The target is a bacterial DUF2007 domain-containing protein.

Target sequence: MKRIFTGPSLEAKRLCAELMEIGIRPVERSDHNSSVMGGFTASIPDQVMLFITEEQFEKAAPIINAFMQEQQG

Starting antibody Fv, with heavy (HC) and light (LC) chains each numbered sequentially: VH: QVQLVQSGAEVKKPGASVKVSCKASGYTLTSRIVNWVRQAPGQGLEWMGWILTYSGVTNYAQKVQGRVTMTADTSTSTAYMDLRSLRSDDTAVYYCARREGDDDDDDDDFKIVWGQGTTVTVSS VL: DIVMTQTPLSLSVTPGQPASISCKSSQSLLDDQGYNQLYWYLQKPGQPPQLLIYEASNRVSGVPDRFSGSGSGTDFTLKISRVEAEDVGIYYCMQLKSIHYTFGQGTKVEIK

Every structure and binding outcome described here is a computed prediction, not a measurement.

## Lysine at HC 99

What happens with lysine in place of HC Arg99, a CDR-H3 residue that rests against the target's Glu21?

The candidate ranks worse than the starting design, which remains the baseline. No reliable bound structure emerges. Lysine keeps the positive charge, so arginine's reach or flat guanidinium group probably matters too.

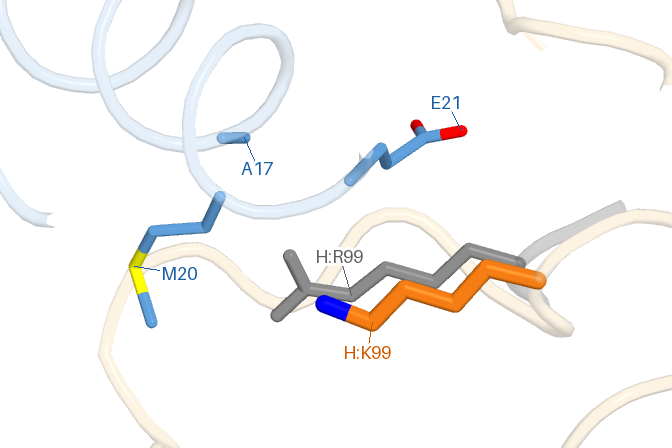
HC Arg99 to lysine near target Ala17, Met20 and Glu21, with the old side chain gray, the new one orange and the target blue. Here and below, any dashes link polar atoms that lie close in one sampled model; the text counts only contacts that most of the models share.

## Asparagine at LC 35

In CDR-L1, LC Tyr35 lies against the target's Arg25. How does asparagine fare in its place?

Predicted binding is reduced, and the change is dropped. The complex cannot be modelled with confidence. An aromatic ring offers arginine a broad face that a small amide probably cannot replace.

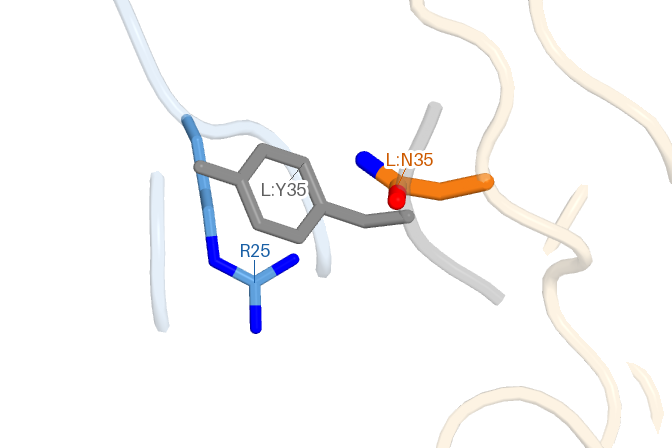
LC Tyr35 to asparagine, with target Arg25.

## HC 31 and LC 33

What about alanine in place of HC Ser31, which has no consistent target contact, together with tyrosine in place of LC Gln33, which hydrogen-bonds to the target's Gln56?

The pair ranks far worse and is discarded. With no dependable pose, and the changes made together, neither can be singled out as the cause.

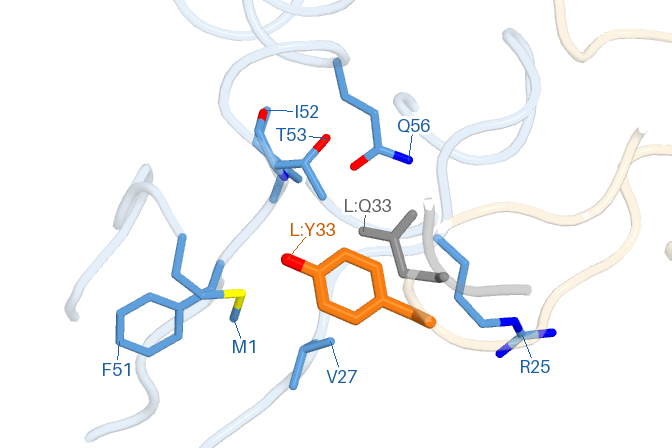
LC Gln33 to tyrosine near target Val27, Thr53 and Gln56.

## Glycine at HC 99

What does glycine do in place of HC Arg99, the residue lying against target Glu21?

It is predicted to impair binding, so arginine stays. The binder's placement becomes uncertain. Removing the side chain likely takes away both packing and a positive charge beside the glutamate.

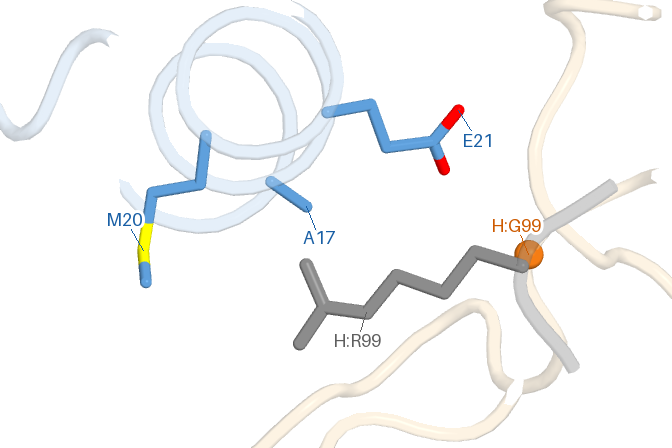
HC Arg99 to glycine near target Ala17, Met20 and Glu21.

## HC 105 and LC 97

HC Asp105 grazes the target's Lys13, and LC Lys97 grazes its Lys59. What follows from serine in place of Asp105 and tyrosine in place of Lys97?

The candidate ranks better and becomes the baseline. HC Ser105 hydrogen-bonds to Lys13 and LC Tyr97 to Lys59, each through its own backbone. HC Ser31 gains a hydrogen bond to target Glu21 and HC Val57 meets Pro62, while HC Tyr54 loses packing against Ala66 and Glu70. Thinning the acidic run in CDR-H3 or removing a positive charge near Lys59 may help the loops settle, but the effects cannot be separated.

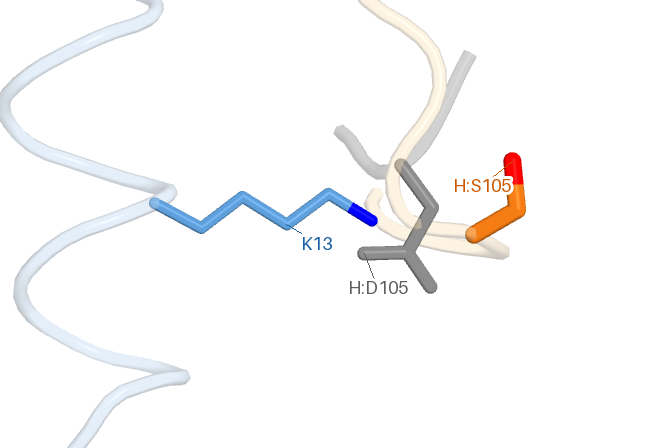
HC Asp105 to serine, with target Lys13.

## Valine at HC 110

HC Phe110, in CDR-H3, sits against the target's Met20. How does valine compare?

Predicted binding is greatly reduced, and phenylalanine is retained. No trustworthy pose is found. Valine is also hydrophobic, but is probably too short to cover the methionine as the ring does.

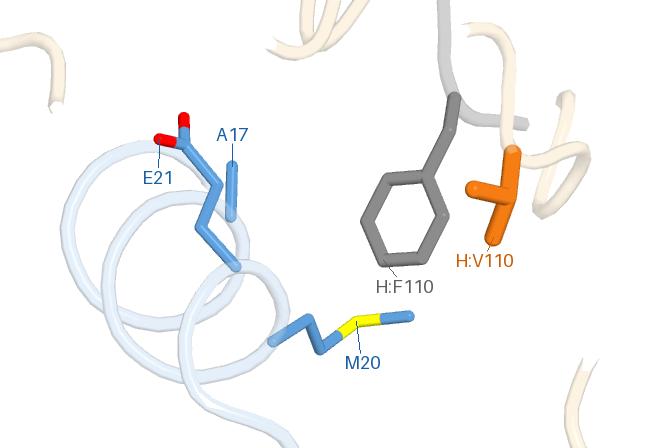
HC Phe110 to valine near target Ala17, Met20 and Glu21.

## Isoleucine at HC 105

What is the effect of isoleucine in place of HC Ser105, whose backbone hydrogen-bonds to target Lys13?

The change is predicted to be deleterious and is not kept. Isoleucine only brushes target Leu10 and Lys13, and the hydrogen bond is gone. A bulky, branched side chain may keep the loop from approaching as closely.

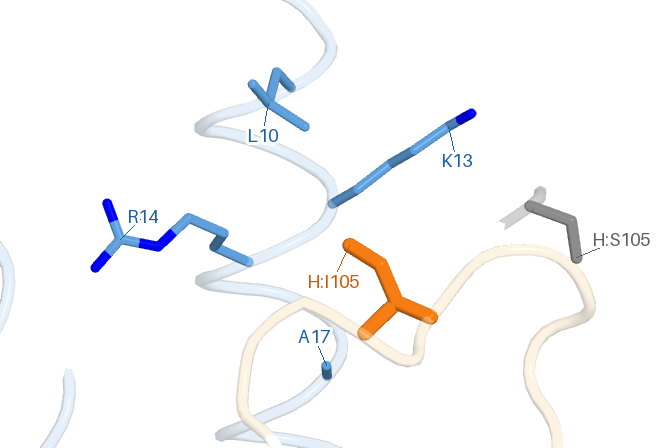
HC Ser105 to isoleucine near target Leu10, Lys13 and Arg14, with the old binder overlaid on the new pose.

## Proline at HC 32

HC Arg32, in CDR-H1, forms salt bridges with target Glu18 and Glu70, leans on Glu70, and hydrogen-bonds to Glu18 through its backbone. What does proline do here?

It ranks far worse, leaving the baseline as it is. The model gives no credible complex. Proline has neither a positive charge nor a backbone NH, so it probably forfeits these polar contacts and may distort the loop.

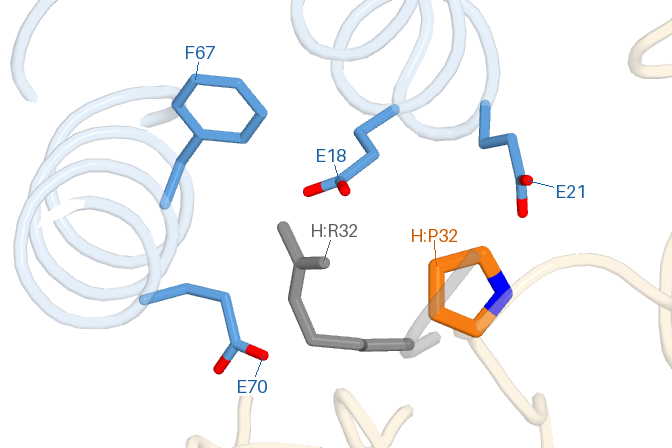
HC Arg32 to proline near target Glu18, Phe67 and Glu70.

## LC 35 on the current baseline

With HC Ser105 and LC Tyr97 present, what comes of asparagine in place of LC Tyr35, which still lies against target Arg25?

It is predicted to impair binding severely and is rejected. The pose is again unreliable. A loss in both backgrounds strengthens the inference that Arg25 favors the ring.

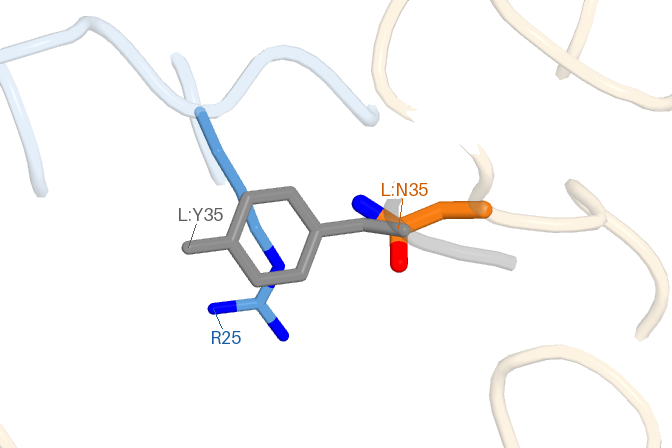
LC Tyr35 to asparagine on the updated baseline, with target Arg25.

## Tyrosine at HC 110

How does the design respond to tyrosine in place of HC Phe110, the ring against target Met20?

This candidate ranks far worse and is set aside. Tyrosine still contacts Met20, though LC Leu96 loses its packing against target Ile22. The contacts do little to explain so large a drop; the added hydroxyl may be hard to accommodate.

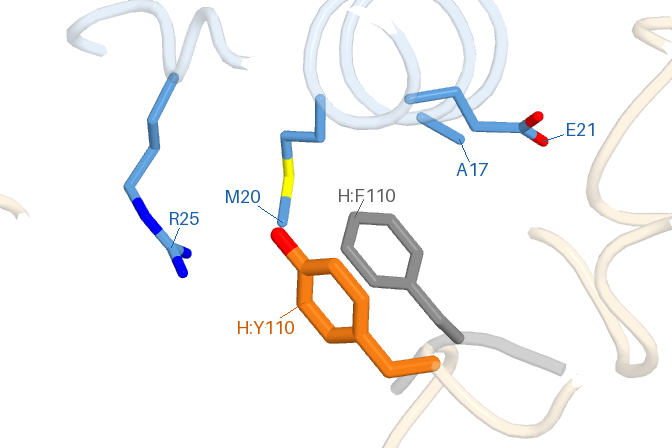
HC Phe110 to tyrosine near target Met20, Glu21 and Arg25.

## Leucine at HC 101

HC Gly101, in CDR-H3, has no regular contact with the target. What does leucine do in its place?

Predicted binding is improved, and this candidate is the new baseline. Leucine packs against target Arg14, and HC Arg99 gains a hydrogen bond to the backbone of Ala17, although LC Leu96 slips off Ile22. Leucine may cover the nonpolar stem of Arg14 while steadying a flexible loop.

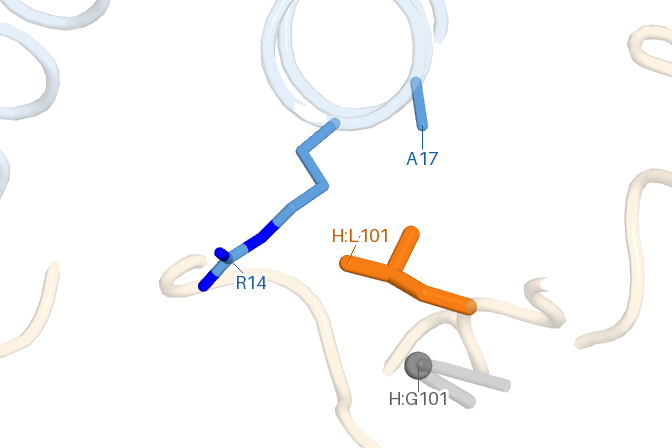
HC Gly101 to leucine, with target Arg14 and Ala17.

## Aspartate at HC 54

What about aspartate in place of HC Tyr54, a CDR-H2 residue that on this baseline rests against target Glu70?

The change is predicted to be neutral and is not adopted. It puts a negative charge near Glu70, which would ordinarily be unfavorable. Perhaps the position is exposed enough for water to screen the repulsion.

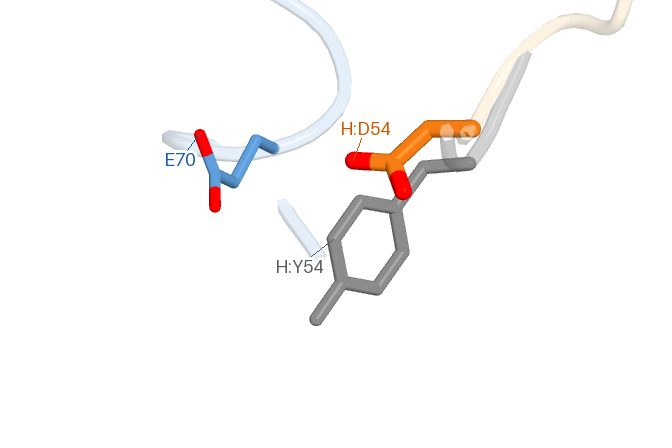
HC Tyr54 to aspartate, with target Glu70.

## LC 55 and LC 96

LC Glu55 forms a salt bridge with target Arg25, while LC Leu96 lies against Gly23 and hydrogen-bonds through its backbone to Lys59. What happens with proline in place of Glu55 and arginine in place of Leu96?

Together they rank worse, and neither is carried forward. LC Pro55 has no stable target contact. LC Arg96 keeps the Lys59 bond and adds one to the backbone of target Glu21. Contacts also shift at HC Ser31 and Tyr54, and HC Arg32 loses its backbone bond to Glu18. The missing salt bridge is a plausible cause, but is not tested alone.

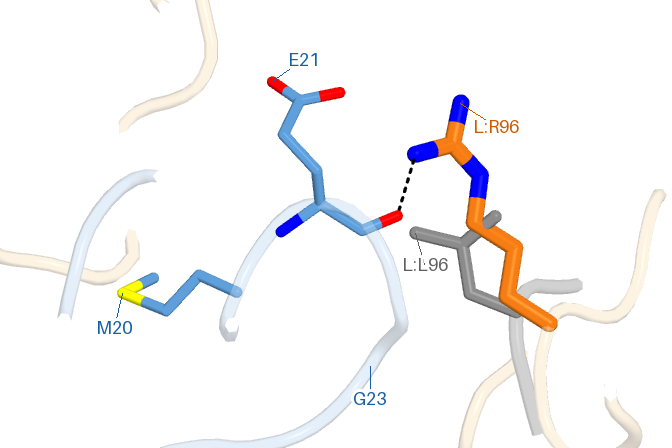
LC Leu96 to arginine near target Met20, Glu21 and Gly23.

## Proline at HC 107

HC Asp107, in the acidic stretch of CDR-H3, makes only glancing contact with target Lys13. How does proline fare there?

It is predicted to be beneficial and joins the baseline. Proline nestles against target Lys13 and Cys16, and HC Ser105 gains a hydrogen bond to Arg14. HC Arg32 loses packing against Glu70, as does HC Phe110 against Glu21. The rigid, nonpolar ring probably fits this helix surface and restrains the loop.

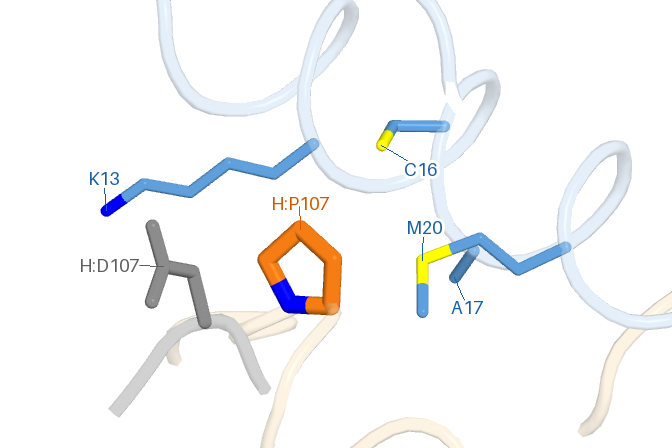
HC Asp107 to proline near target Lys13, Cys16 and Met20, with the old binder overlaid on the new pose.

## Asparagine at HC 108

What results from asparagine in place of HC Asp108, which forms a salt bridge with target Arg25?

Predicted binding is reduced, so aspartate stays. Asparagine still hydrogen-bonds to Arg25, but without the charge pairing. HC Asn35 gains a bond to target Glu21, while HC Arg99 leaves Ala17 and HC Arg32 moves from Phe67 toward the like-charged Arg14. Since the two side chains are so similar in shape, the charge is probably what counts.

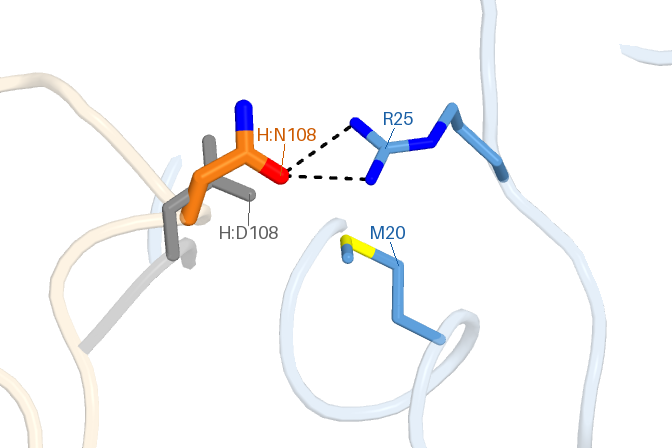
HC Asp108 to asparagine, with target Met20 and Arg25.

## Proline at HC 99

HC Arg99 now packs against target Ala17 and Glu21 and hydrogen-bonds to the Ala17 backbone. What does proline do in its place?

The candidate ranks far worse and is abandoned. Its bound arrangement is uncertain. Like lysine and glycine, proline lacks the guanidinium group that seems to suit this site, and it may also strain the base of the loop.

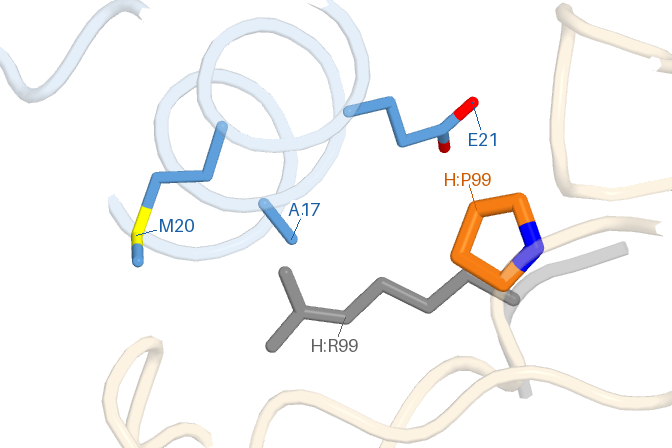
HC Arg99 to proline near target Ala17, Met20 and Glu21.

## Alanine at HC 57

How does alanine compare with HC Val57, which sits in CDR-H2 against target Pro62?

Predicted binding is essentially unchanged, and valine remains. Alanine just skims Pro62, and LC Ile99 loses its packing against target Lys59. These contacts appear to contribute little.

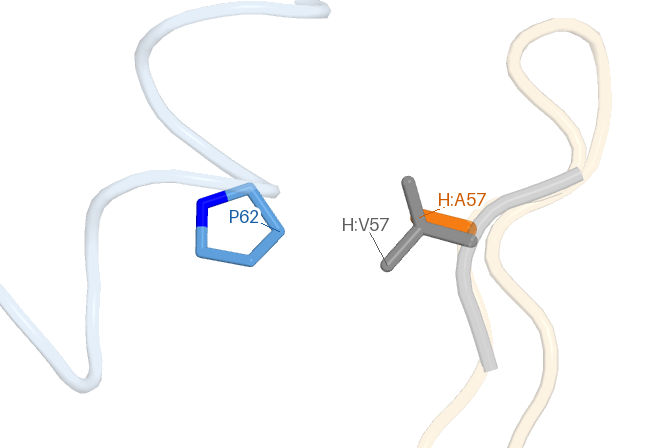
HC Val57 to alanine, with target Pro62.

## LC 33 and LC 98

LC Gln33 hydrogen-bonds to target Gln56, and the backbone of LC Ser98 to Lys59. What follows from threonine in place of Gln33 and glycine in place of Ser98?

The pair is predicted to be neutral, so the baseline stands. Threonine trades the Gln56 bond for packing against target Val27, which may compensate. Glycine keeps the Lys59 bond, which needs no side chain.

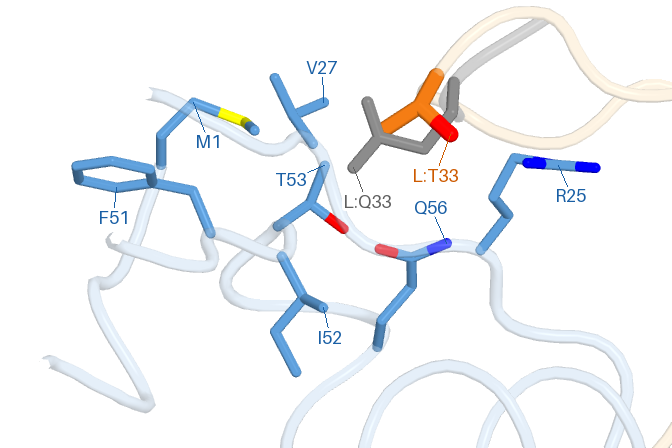
LC Gln33 to threonine near target Val27, Thr53 and Gln56.

## The resulting design

The best design carries HC Leu101, Ser105 and Pro107, along with LC Tyr97. It ranks far better than the start, and its interface is modelled with confidence, although the contact between Leu101 and target Arg14 is not evident in the final model.

Final sequence: VH: QVQLVQSGAEVKKPGASVKVSCKASGYTLTSRIVNWVRQAPGQGLEWMGWILTYSGVTNYAQKVQGRVTMTADTSTSTAYMDLRSLRSDDTAVYYCARRELDDDSDPDDFKIVWGQGTTVTVSS VL: DIVMTQTPLSLSVTPGQPASISCKSSQSLLDDQGYNQLYWYLQKPGQPPQLLIYEASNRVSGVPDRFSGSGSGTDFTLKISRVEAEDVGIYYCMQLYSIHYTFGQGTKVEIK

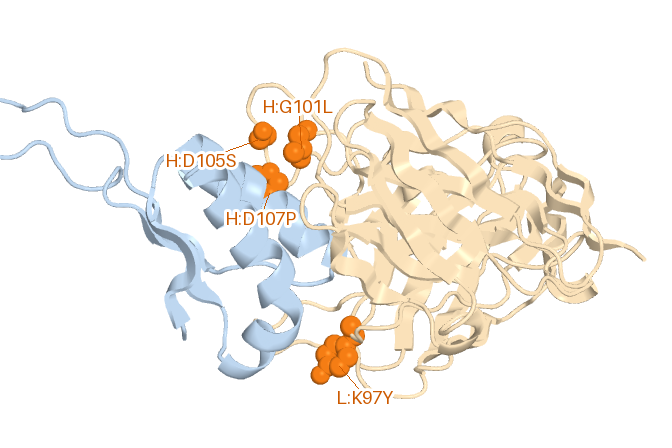
The final complex, with the target pale blue, the binder pale orange and side chains that differ from the start as orange spheres.

## What does this target want from a binder?

The predictions favor arginines at HC 32 and HC 99, facing the acidic helical surface formed by target Glu18, Glu21 and Glu70. Target Met20 prefers phenylalanine at HC 110. Target Arg25 is best met by an aromatic ring at LC 35 and an acid at HC 108, with the LC Glu55 salt bridge probably helping.

Near target Lys13, Arg14 and Cys16, the predictions favor uncharged CDR-H3 residues: leucine at HC 101, a small polar residue at HC 105 and proline at HC 107. Target Lys59 is held mainly by the backbone of LC 96 to 98, so loop shape likely matters there. HC 54 and HC 57 tolerate the replacements tried, as do LC 33 and LC 98 with threonine and glycine together.

The changes to avoid are replacing either arginine, even with lysine at HC 99, shrinking or hydroxylating HC Phe110, removing the ring of LC Tyr35, neutralizing HC Asp108, and putting a bulky hydrophobic residue at HC 105.